An antibody Fv against a DUF1844 domain-containing protein

A lone tryptophan marks the site on this target, a DUF1844 domain-containing protein. It sits on a helix beside a loop, within a largely helical surface that mixes nonpolar and charged side chains.

Target sequence: MKDEKKPSETPETEKGEKPQGEKVREPVKVRELLLLTLANLEGKAWAYLGAITHVETGEMKKDLKEAKLAIDAYAALYELIKNEIGDEEKKHLELVLSNLRLNFVKEKE

Starting Fv: VH: QVQLVQSGAEVKKPGSSVKVSCKASGYKDKFFRFSWVRQAPGQGLEWIGGIDTFNGTTNYNAKFQGRVTITVDKSTTTAYMELSSLRSEDTAVYFCARYPPGFLGLREIVWGQGTTVTVSS VL: DIQMTQSPSSLSASVGDRVTITCKASQSVLFGLAWYQQKPGKAPKFLIYANPSLQSGVPDRFSGSGSGTDFTLTISSLQPEDFATYFCQQSLLNPWTFGQGTKLEIK

Computed backbone of the complex, before any changes:
Amino acid sequence: MKDEKKPSETPETEKGEKPQGEKVREPVKVRELLLLTLANLEGKAWAYLGAITHVETGEMKKDLKEAKLAIDAYAALYELIKNEIGDEEKKHLELVLSNLRLNFVKEKE
Amino acid sequence: QVQLVQSGAEVKKPGSSVKVSCKASGYKDKFFRFSWVRQAPGQGLEWIGGIDTFNGTTNYNAKFQGRVTITVDKSTTTAYMELSSLRSEDTAVYFCARYPPGFLGLREIVWGQGTTVTVSS
Amino acid sequence: DIQMTQSPSSLSASVGDRVTITCKASQSVLFGLAWYQQKPGKAPKFLIYANPSLQSGVPDRFSGSGSGTDFTLTISSLQPEDFATYFCQQSLLNPWTFGQGTKLEIK
């Protein structure tokens, strides 16, 4: 689970022509962090539903309590962000939630 | 590691159909997605459609709706793409791709080697 | 359909150069943008999806940035094996749509 926001060091800027090793980026907005969080929650939900491997272990592990927590957290965070995104993005995120809920019910039975 | 092996090259006449296979191996995931993408000579990539095994759903690019059928045989872990009413502009290399569900599932995408389909009169 | 526009369409560079390729989506794709490398006769090779992630086996010299509509692929120090065509792709909405490609040639 790797992200671009993995700066392990404070910038130690030295004058000169070394622009290539320098990171150029704007601060991440909270909306973007929440969208990334939704993406990670979806991944954990699929993994805890027993559908895919967990990224951090490479192994399958089903746990419906964890799956439910991920799905419920996804739904709650979506409600916070839904008015910050366009209609097509909303449809996408809502379809994801619907698919996760459907598969949760199937795995519970 | 996951591998996708596609069926061999096809030469077809206009008006006929072609069915390309894509066999997956070396994975642990229960659910997965397949997508089919083509590349005409000298051109870019064009999505044809895909299938989600977690809910059985197919989705097709409207350009191909009515001419394409995508299926999966789970017992052999093989996806199929059948394109009917072939035209010369359907000449392309056809690629399959497989990835787990989830927004971040594309990070695990694997591509088949491609299948050349030539449509000539 | 979401249109993906790459810039430049082609680029000549030397081994060791730093190269930047941009991709613009006609509407927001959130973080749902992938970069691929493709050599003639070969399948696309995945490089980056949902910035800043890299696929295993992709050299650290490849980096991606951006979200929403504007995205950048950077190769910090070109190697001989990097001369290829590069595509961006959005997967947020069906149909998947691809940029027209950027051909990176040896100078």
């Amino acid at each position: 689970m790797k992200d671009e926001k993995k700066p392990s060091e404070t910038p130690e800027t030295e004058k000169g022509e070394k622009p290539q090793g320098e990171k150029v980026r704007e601060p991440v907005k909270v909306r973007e962090l929440l969208l990334l969080t939704l993406a990670n929650l979806e991944g954990k939900a699929w993994a805890y539903l027993g559908a895919i491997t967990h990224v951090e272990t490479g192994e399958m592990k089903k746990d419906l309590k964890e799956a439910k927590l991920a799905i419920d957290a996804y739904a709650a965070l979506y409600e916070l962000i839904k008015n910050e995104i366009g209609d097509e993005e909303k449809k996408h995120l809502e379809l994801v939630l619907s698919n996760l809920r459907l598969n949760f019910v199937k795995e519970k039975e | 590691q996951v591998q996708l092996v596609q069926s061999g090259a096809e030469v077809k006449k206009p008006g006929s159909s072609v069915k390309v296979s894509c066999k997956a191996s070396g994975y642990k995931d229960k659910f997965f997605r397949f997508s089919w993408v083509r590349q005409a000579p000298g051109q870019g990539l064009e999505w044809i459609g895909g299938i989600d095994t977690f809910n059985g759903t197919t989705n097709y690019n409207a350009k191909f709706q009515g001419r394409v059928t995508i299926t999966v045989d789970k017992s052999t872990t093989t996806a199929y793409m059948e394109l009917s009413s072939l035209r010369s502009e359907d000449t392309a290399v056809y690629f399959c791709a497989r990835y787990p569900p989830g927004f971040l599932g594309l990070r695990e995408i694997v591509w088949g080697q491609g299948t050349t389909v030539t449509v000539s009169s | 359909d979401i249109q993906m526009t790459q810039s430049p369409s082609s680029l000549s560079a030397s081994v060791g150069d730093r190269v930047t390729i941009t991709c613009k989506a006609s509407q927001s794709v959130l973080f749902g943008l992938a970069w691929y490398q493709q050599k003639p006769g070969k399948a696309p090779k995945f490089l980056i999806y949902a910035n800043p992630s890299l696929q295993s086996g992709v050299p650290d010299r490849f980096s991606g940035s951006g979200s929403g509509t504007d995205f950048t692929l950077t190769i910090s120090s070109l190697q001989p094996e990097d001369f290829a065509t590069y595509f961006c792709q959005q997967s947020l909405l069906n149909p998947w749509t691809f940029g027209q490609g950027t051909k990176l040639e040896i100078k």

Numbering is sequential along each chain and follows no antibody scheme. Nothing here is measured: the structures are predicted, and each effect on binding is a computed judgment of the modelled interface.

At the start, heavy-chain CDR-H1 runs along the target loop at Ala51, Ile52 and Thr53. Heavy-chain Phe31, Phe54 and Pro101 gather around target Trp46, and CDR-H3 reaches target Ala39. Light-chain residues meet the target helices around Leu35 and His92. Each mutant is made from the best design so far, called the template, and compared with it.

Heavy-chain Asn55Ser, in CDR-H2, lowers predicted affinity and is not kept. The asparagine hydrogen-bonds to target Asn99. A shorter serine might not reach that far, but the mutant cannot be placed reliably on the target, so its contacts and the cause remain uncertain.

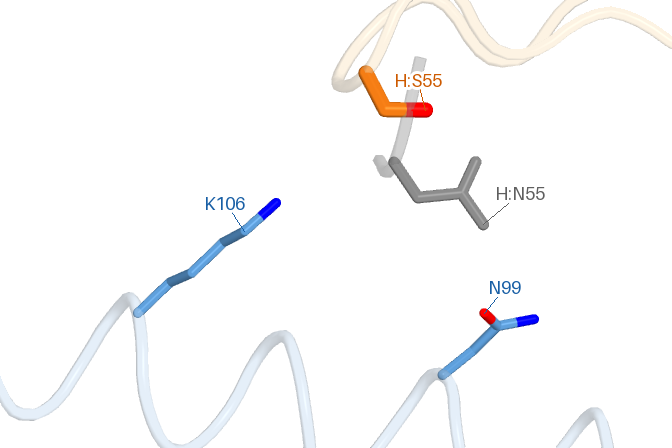
Heavy-chain Asn55Ser laid onto the template pose near target Asn99 and Lys106, with the old side chain gray, the new one orange and target residues blue. Only one of the repeated predictions is pictured each time, with dashes for its possible hydrogen bonds; only those that persist from model to model count as bonds in the text.

Light-chain Leu93Asp, in CDR-L3, leaves predicted affinity about the same. The leucine rests against target Glu88, whereas the aspartate finds no lasting partner. The pose shifts and heavy-chain Asn55 loses its bond to target Asn99, which suggests that neither contact is essential. The template stays as it is.

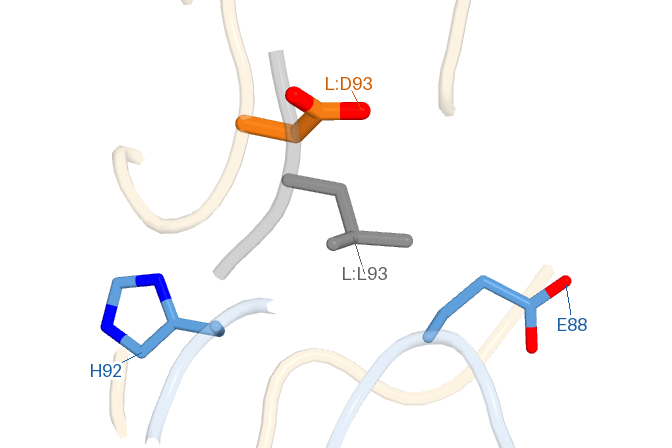
Light-chain Leu93Asp with target Glu88 and His92.

With heavy-chain Phe103Ser, in CDR-H3, predicted affinity is essentially unchanged. The phenylalanine lies against target Ala39 and bonds through its backbone to target Glu42; serine only grazes Ala39. In the shifted pose, heavy-chain Pro100 leaves target Ile52, while heavy-chain Arg107 gains hydrogen bonds to target Thr53, perhaps offsetting the losses. The substitution is not retained.

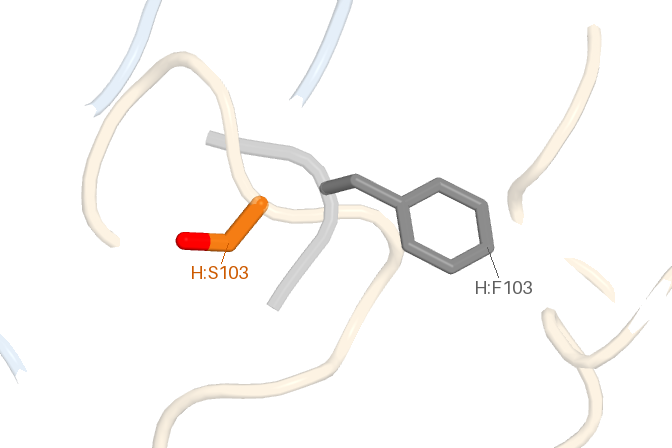
Heavy-chain Phe103Ser, with the template laid onto the mutant pose and no target residue close enough to draw.

Heavy-chain Phe31Tyr, in CDR-H1, gives higher predicted affinity and becomes the template. Both rings contact target Ala51, and the backbone-to-backbone hydrogen bond there persists. The added hydroxyl bonds to target Lys106 as the pose moves, while the ring's contact with target Trp46 and the bond from heavy-chain Asn55 to target Asn99 disappear. A ring with a polar tip may better suit this charged edge of the site.

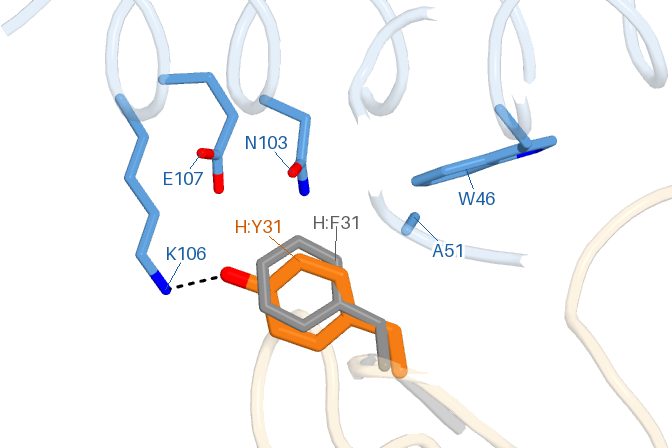
Heavy-chain Phe31Tyr among target Trp46, Ala51, Asn103, Lys106 and Glu107.

Heavy-chain Phe103Met raises predicted affinity and is carried forward. Methionine preserves the contact with target Ala39 and the backbone bond to target Glu42, and in an adjusted pose it also reaches target Leu93. A flexible nonpolar side chain plausibly fits between these helices better than a rigid ring, while filling space that serine cannot.

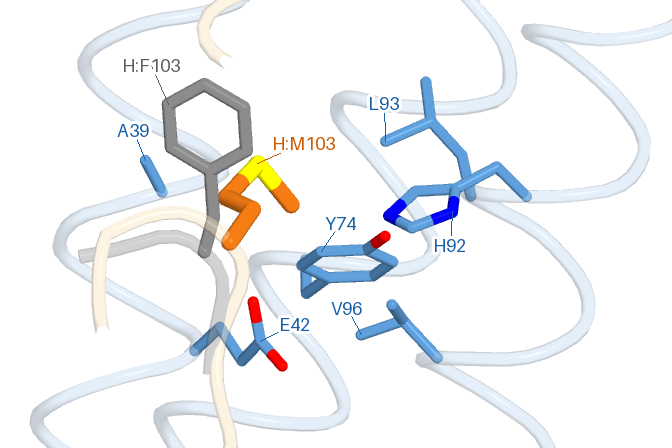
Heavy-chain Phe103Met with target Ala39, Glu42, His92, Leu93 and their neighbors.

For heavy-chain Leu104Val, the next CDR-H3 position, predicted affinity is much lower. Leucine sits against target Ala39, but valine holds no consistent contact. The Fv shifts, and light-chain Leu92 no longer lies against target His92. Valine is shorter and branches closer to the backbone, so nonpolar character seems insufficient without the reach. Leucine stays.

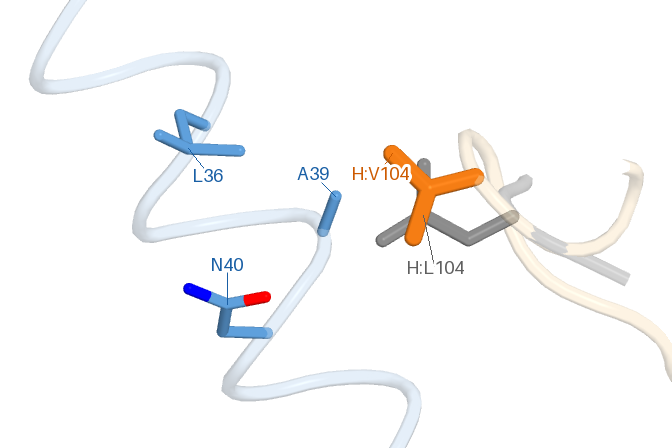
Heavy-chain Leu104Val near target Leu36, Ala39 and Asn40.

Heavy-chain Tyr99Thr sharply lowers predicted affinity and is set aside. Neither residue has a stable contact with the target, so direct contacts do not explain the drop. The pose changes, bringing heavy-chain Arg107 onto target Thr53 and Val55. The tyrosine may support the shape of CDR-H3 from within the antibody.

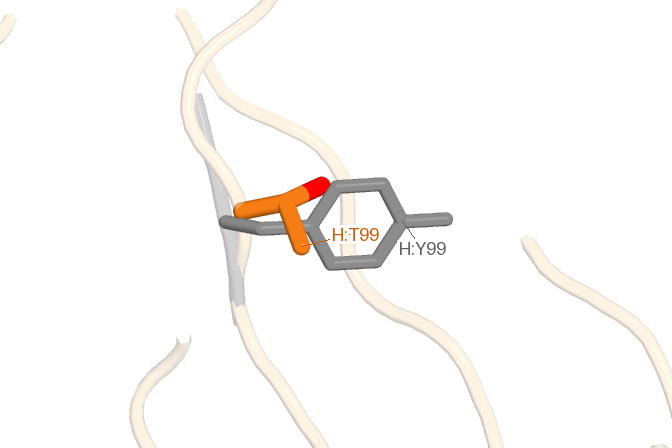
Heavy-chain Tyr99Thr, with no target residue near enough to show.

The heavy-chain Lys28Leu mutant, altered in CDR-H1, has much lower predicted affinity. Lysine lies along target Thr53 and forms a salt bridge with target Glu59; leucine merely brushes target Met60. Heavy-chain Tyr31 meets target Trp46 in the new pose, but this apparently cannot replace the lysine's charge and length. The template keeps lysine.

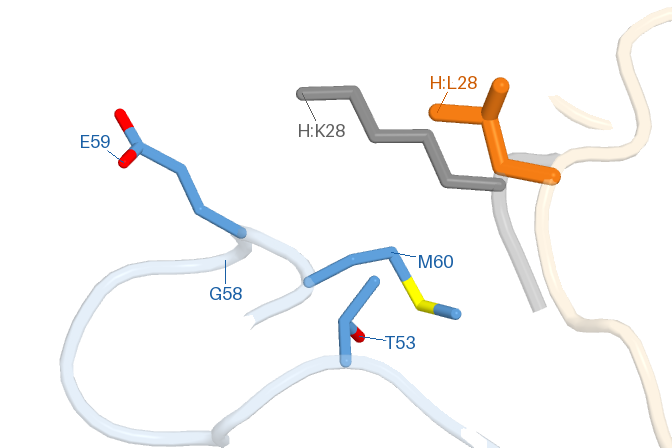
Heavy-chain Lys28Leu with target Thr53, Gly58, Glu59 and Met60.

Next door, heavy-chain Asp29Val lowers predicted affinity and is dropped. Valine still contacts target Ile52, but its side chain cannot make the aspartate's hydrogen bond to the backbone of target Thr53. Heavy-chain Lys28 also comes away from that threonine. The aspartate probably helps align CDR-H1 with the target loop.

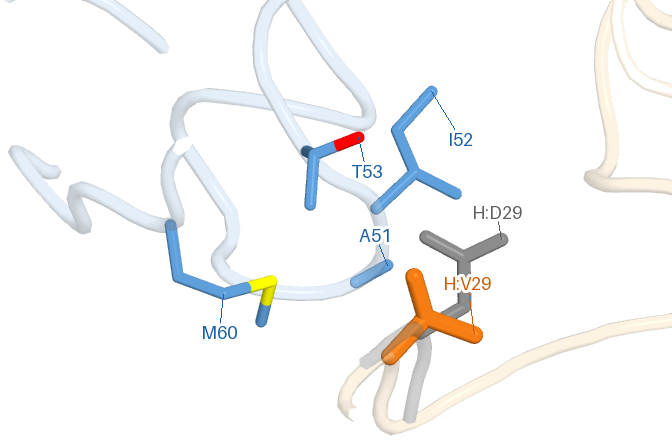
Heavy-chain Asp29Val beside target Ala51, Ile52, Thr53 and Met60.

With light-chain Pro95Arg, in CDR-L3, predicted affinity is much higher, and this mutant becomes the template. Neither residue engages the target steadily. Nearby, light-chain Leu92 gains contact with target Glu88, and light-chain Leu93 moves from that glutamate to target Lys91. Farther away, heavy-chain Lys28 gains a hydrogen bond to the backbone of target Gly58. The benefit looks indirect: removing proline may let the loop settle differently, or the positive charge may complement the target's acidic residues.

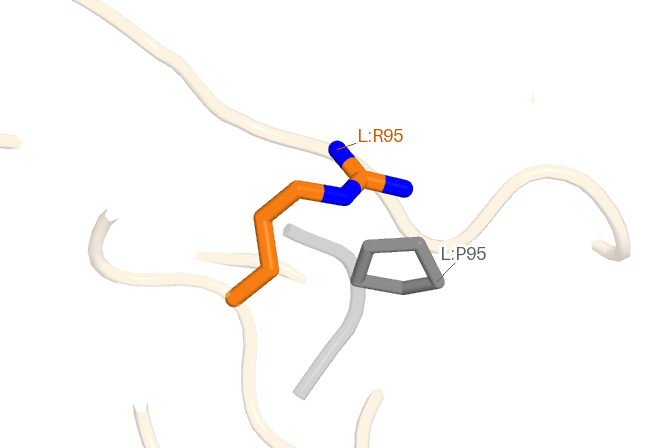
Light-chain Pro95Arg, with no target residue within drawing range.

Heavy-chain Pro100Met, in CDR-H3, yields lower predicted affinity, so proline remains. Both residues contact target Ile52, and the differences lie elsewhere. Heavy-chain Phe54 trades target Trp46 and Asn99 for Asn103, and heavy-chain Met103 loses target His92. Gains that include a bond from heavy-chain Asp29 to target Thr53 do not compensate. Proline's rigidity may keep the surrounding residues in place.

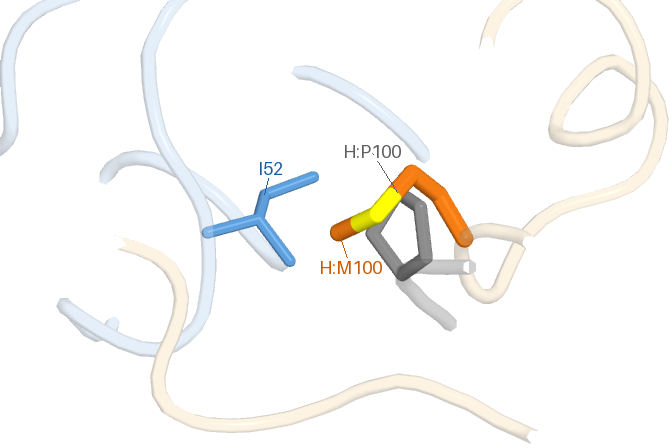
Heavy-chain Pro100Met beside target Ile52.

Light-chain Arg95Lys makes little difference to predicted affinity, and the template retains arginine. Lysine likewise has no persistent target contact, although heavy-chain Tyr31 regains a bond to target Lys106 that the template now lacks, and light-chain Leu30 reaches target Leu93. Since both residues are positive and both replace the original proline, this mutant cannot separate charge from backbone freedom.

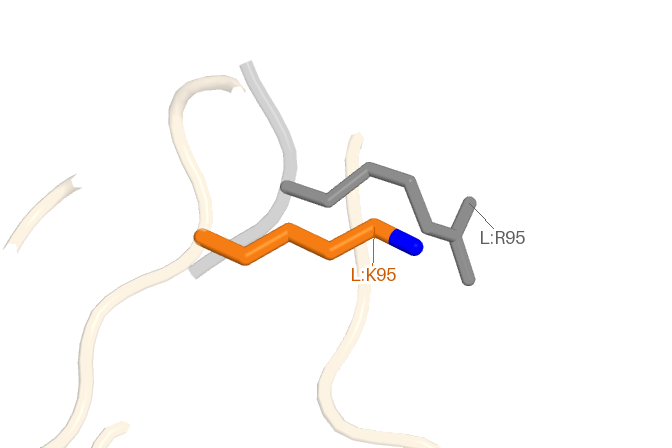
Light-chain Arg95Lys, with no target residue close enough to appear.

For heavy-chain Pro100Arg, predicted affinity is far lower. Arginine keeps the contact with target Ile52 and adds hydrogen bonds to target Thr53, but the pose shifts. Heavy-chain Lys30 loses its salt bridge to target Glu107, and heavy-chain Met103 loses its backbone bond to target Glu42 and its contact with target His92. As with methionine here, a long side chain appears to disturb the wider fit. Proline is kept.

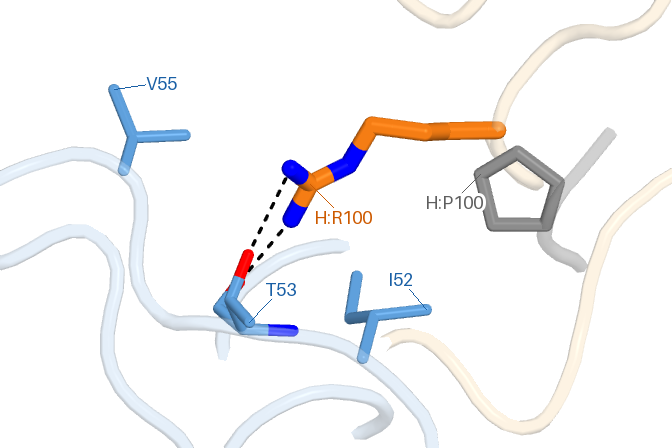
Heavy-chain Pro100Arg with target Ile52, Thr53 and Val55.

Light-chain Leu30His, in CDR-L1, greatly lowers predicted affinity and is discarded. Leucine rests on target Glu89 and His92, while histidine hydrogen-bonds to target Glu32 and Glu89 and touches Leu35. As the Fv moves, heavy-chain Lys28, Lys30 and Met103 lose their polar links to target Gly58, Glu107 and Glu42, respectively. The new local bonds seem to come at the expense of the heavy-chain interface.

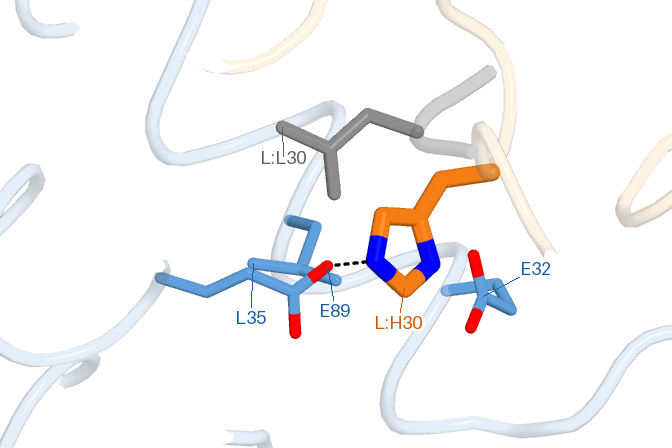
Light-chain Leu30His near target Glu32, Leu35 and Glu89, with the template laid onto the mutant pose.

Heavy-chain Asp29Phe has lower predicted affinity than the template and is not adopted. The ring lies against target Ile52 and Thr53 but lacks the aspartate's bond to the threonine backbone. Neighboring heavy-chain Lys28 loses its hold on target Thr53, Gly58 and Glu59. Together with the valine result, this suggests that nonpolar contact cannot stand in for that hydrogen bond.

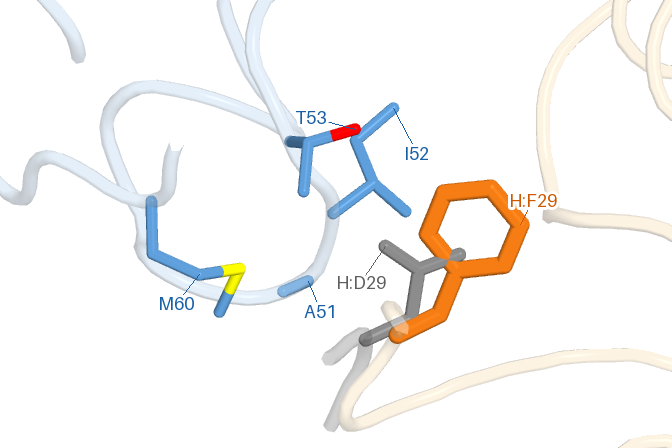
Heavy-chain Asp29Phe beside target Ala51, Ile52, Thr53 and Met60.

With heavy-chain Met103Pro, predicted affinity is lower, and methionine stays. In this template, methionine touches target Leu38, Ala39, Glu42, His92 and Leu93. Proline reaches only Ala39 and Glu42 and, having no amide hydrogen to donate, gives up the backbone bond to the glutamate. Heavy-chain Leu104 also leaves target Ala39. Lost reach and lost bonding probably both contribute.

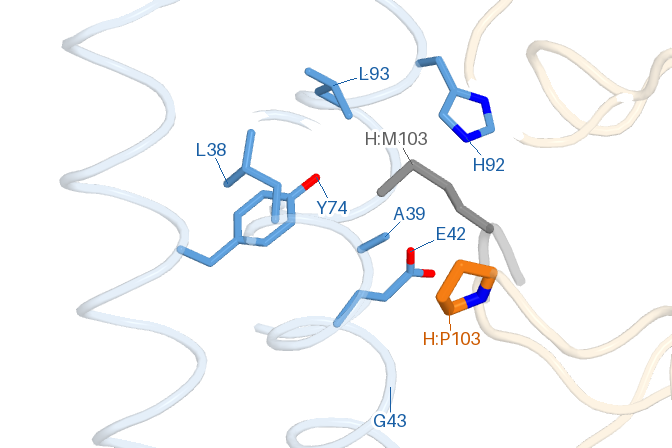
Heavy-chain Met103Pro with target Leu38, Ala39, Glu42, His92, Leu93 and their neighbors.

The best design overall combines heavy-chain Phe31Tyr/Phe103Met with light-chain Pro95Arg. Its predicted affinity is much higher than that of the starting Fv, and its interface is modelled with confidence.

Final Fv: VH: QVQLVQSGAEVKKPGSSVKVSCKASGYKDKYFRFSWVRQAPGQGLEWIGGIDTFNGTTNYNAKFQGRVTITVDKSTTTAYMELSSLRSEDTAVYFCARYPPGMLGLREIVWGQGTTVTVSS VL: DIQMTQSPSSLSASVGDRVTITCKASQSVLFGLAWYQQKPGKAPKFLIYANPSLQSGVPDRFSGSGSGTDFTLTISSLQPEDFATYFCQQSLLNRWTFGQGTKLEIK

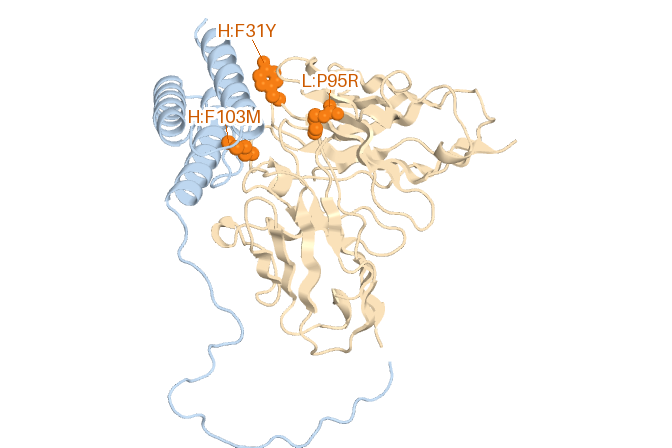
The final complex, with the target pale blue, the Fv pale orange, and heavy-chain Phe31Tyr/Phe103Met and light-chain Pro95Arg as orange spheres.

Against this target, the predictions favor a polar CDR-H1 aligned with the target loop. Heavy-chain Lys28 and Lys30 pair with target Glu59 and Glu107, heavy-chain Asp29 bonds to the backbone of target Thr53, and heavy-chain Lys30 and Tyr31 pair backbones with target Ala51. Tyrosine is preferred over phenylalanine at that last position, although its bond to target Lys106 is absent from the final model.

Across the middle of the site, they favor well-fitted nonpolar side chains: heavy-chain Phe54 and Pro101 on target Trp46, rigid heavy-chain Pro100 on target Ile52, flexible heavy-chain Met103 between the helices, and heavy-chain Leu104 reaching target Ala39. Light-chain Leu30, Leu92 and Leu93 cover the target helix from Glu88 to His92, though Leu93 tolerates aspartate in the starting Fv. Positions without direct contact matter too, with tyrosine preferred over threonine at heavy-chain 99, and arginine or lysine over proline at light-chain 95.

The predictions argue against nonpolar replacements at heavy-chain 28 and 29, long side chains at heavy-chain 100, proline at heavy-chain 103, a shorter residue at heavy-chain 104 and, less certainly, serine at heavy-chain 55. They also warn against substitutions such as light-chain Leu30His, which gain local hydrogen bonds while displacing contacts across the rest of the interface.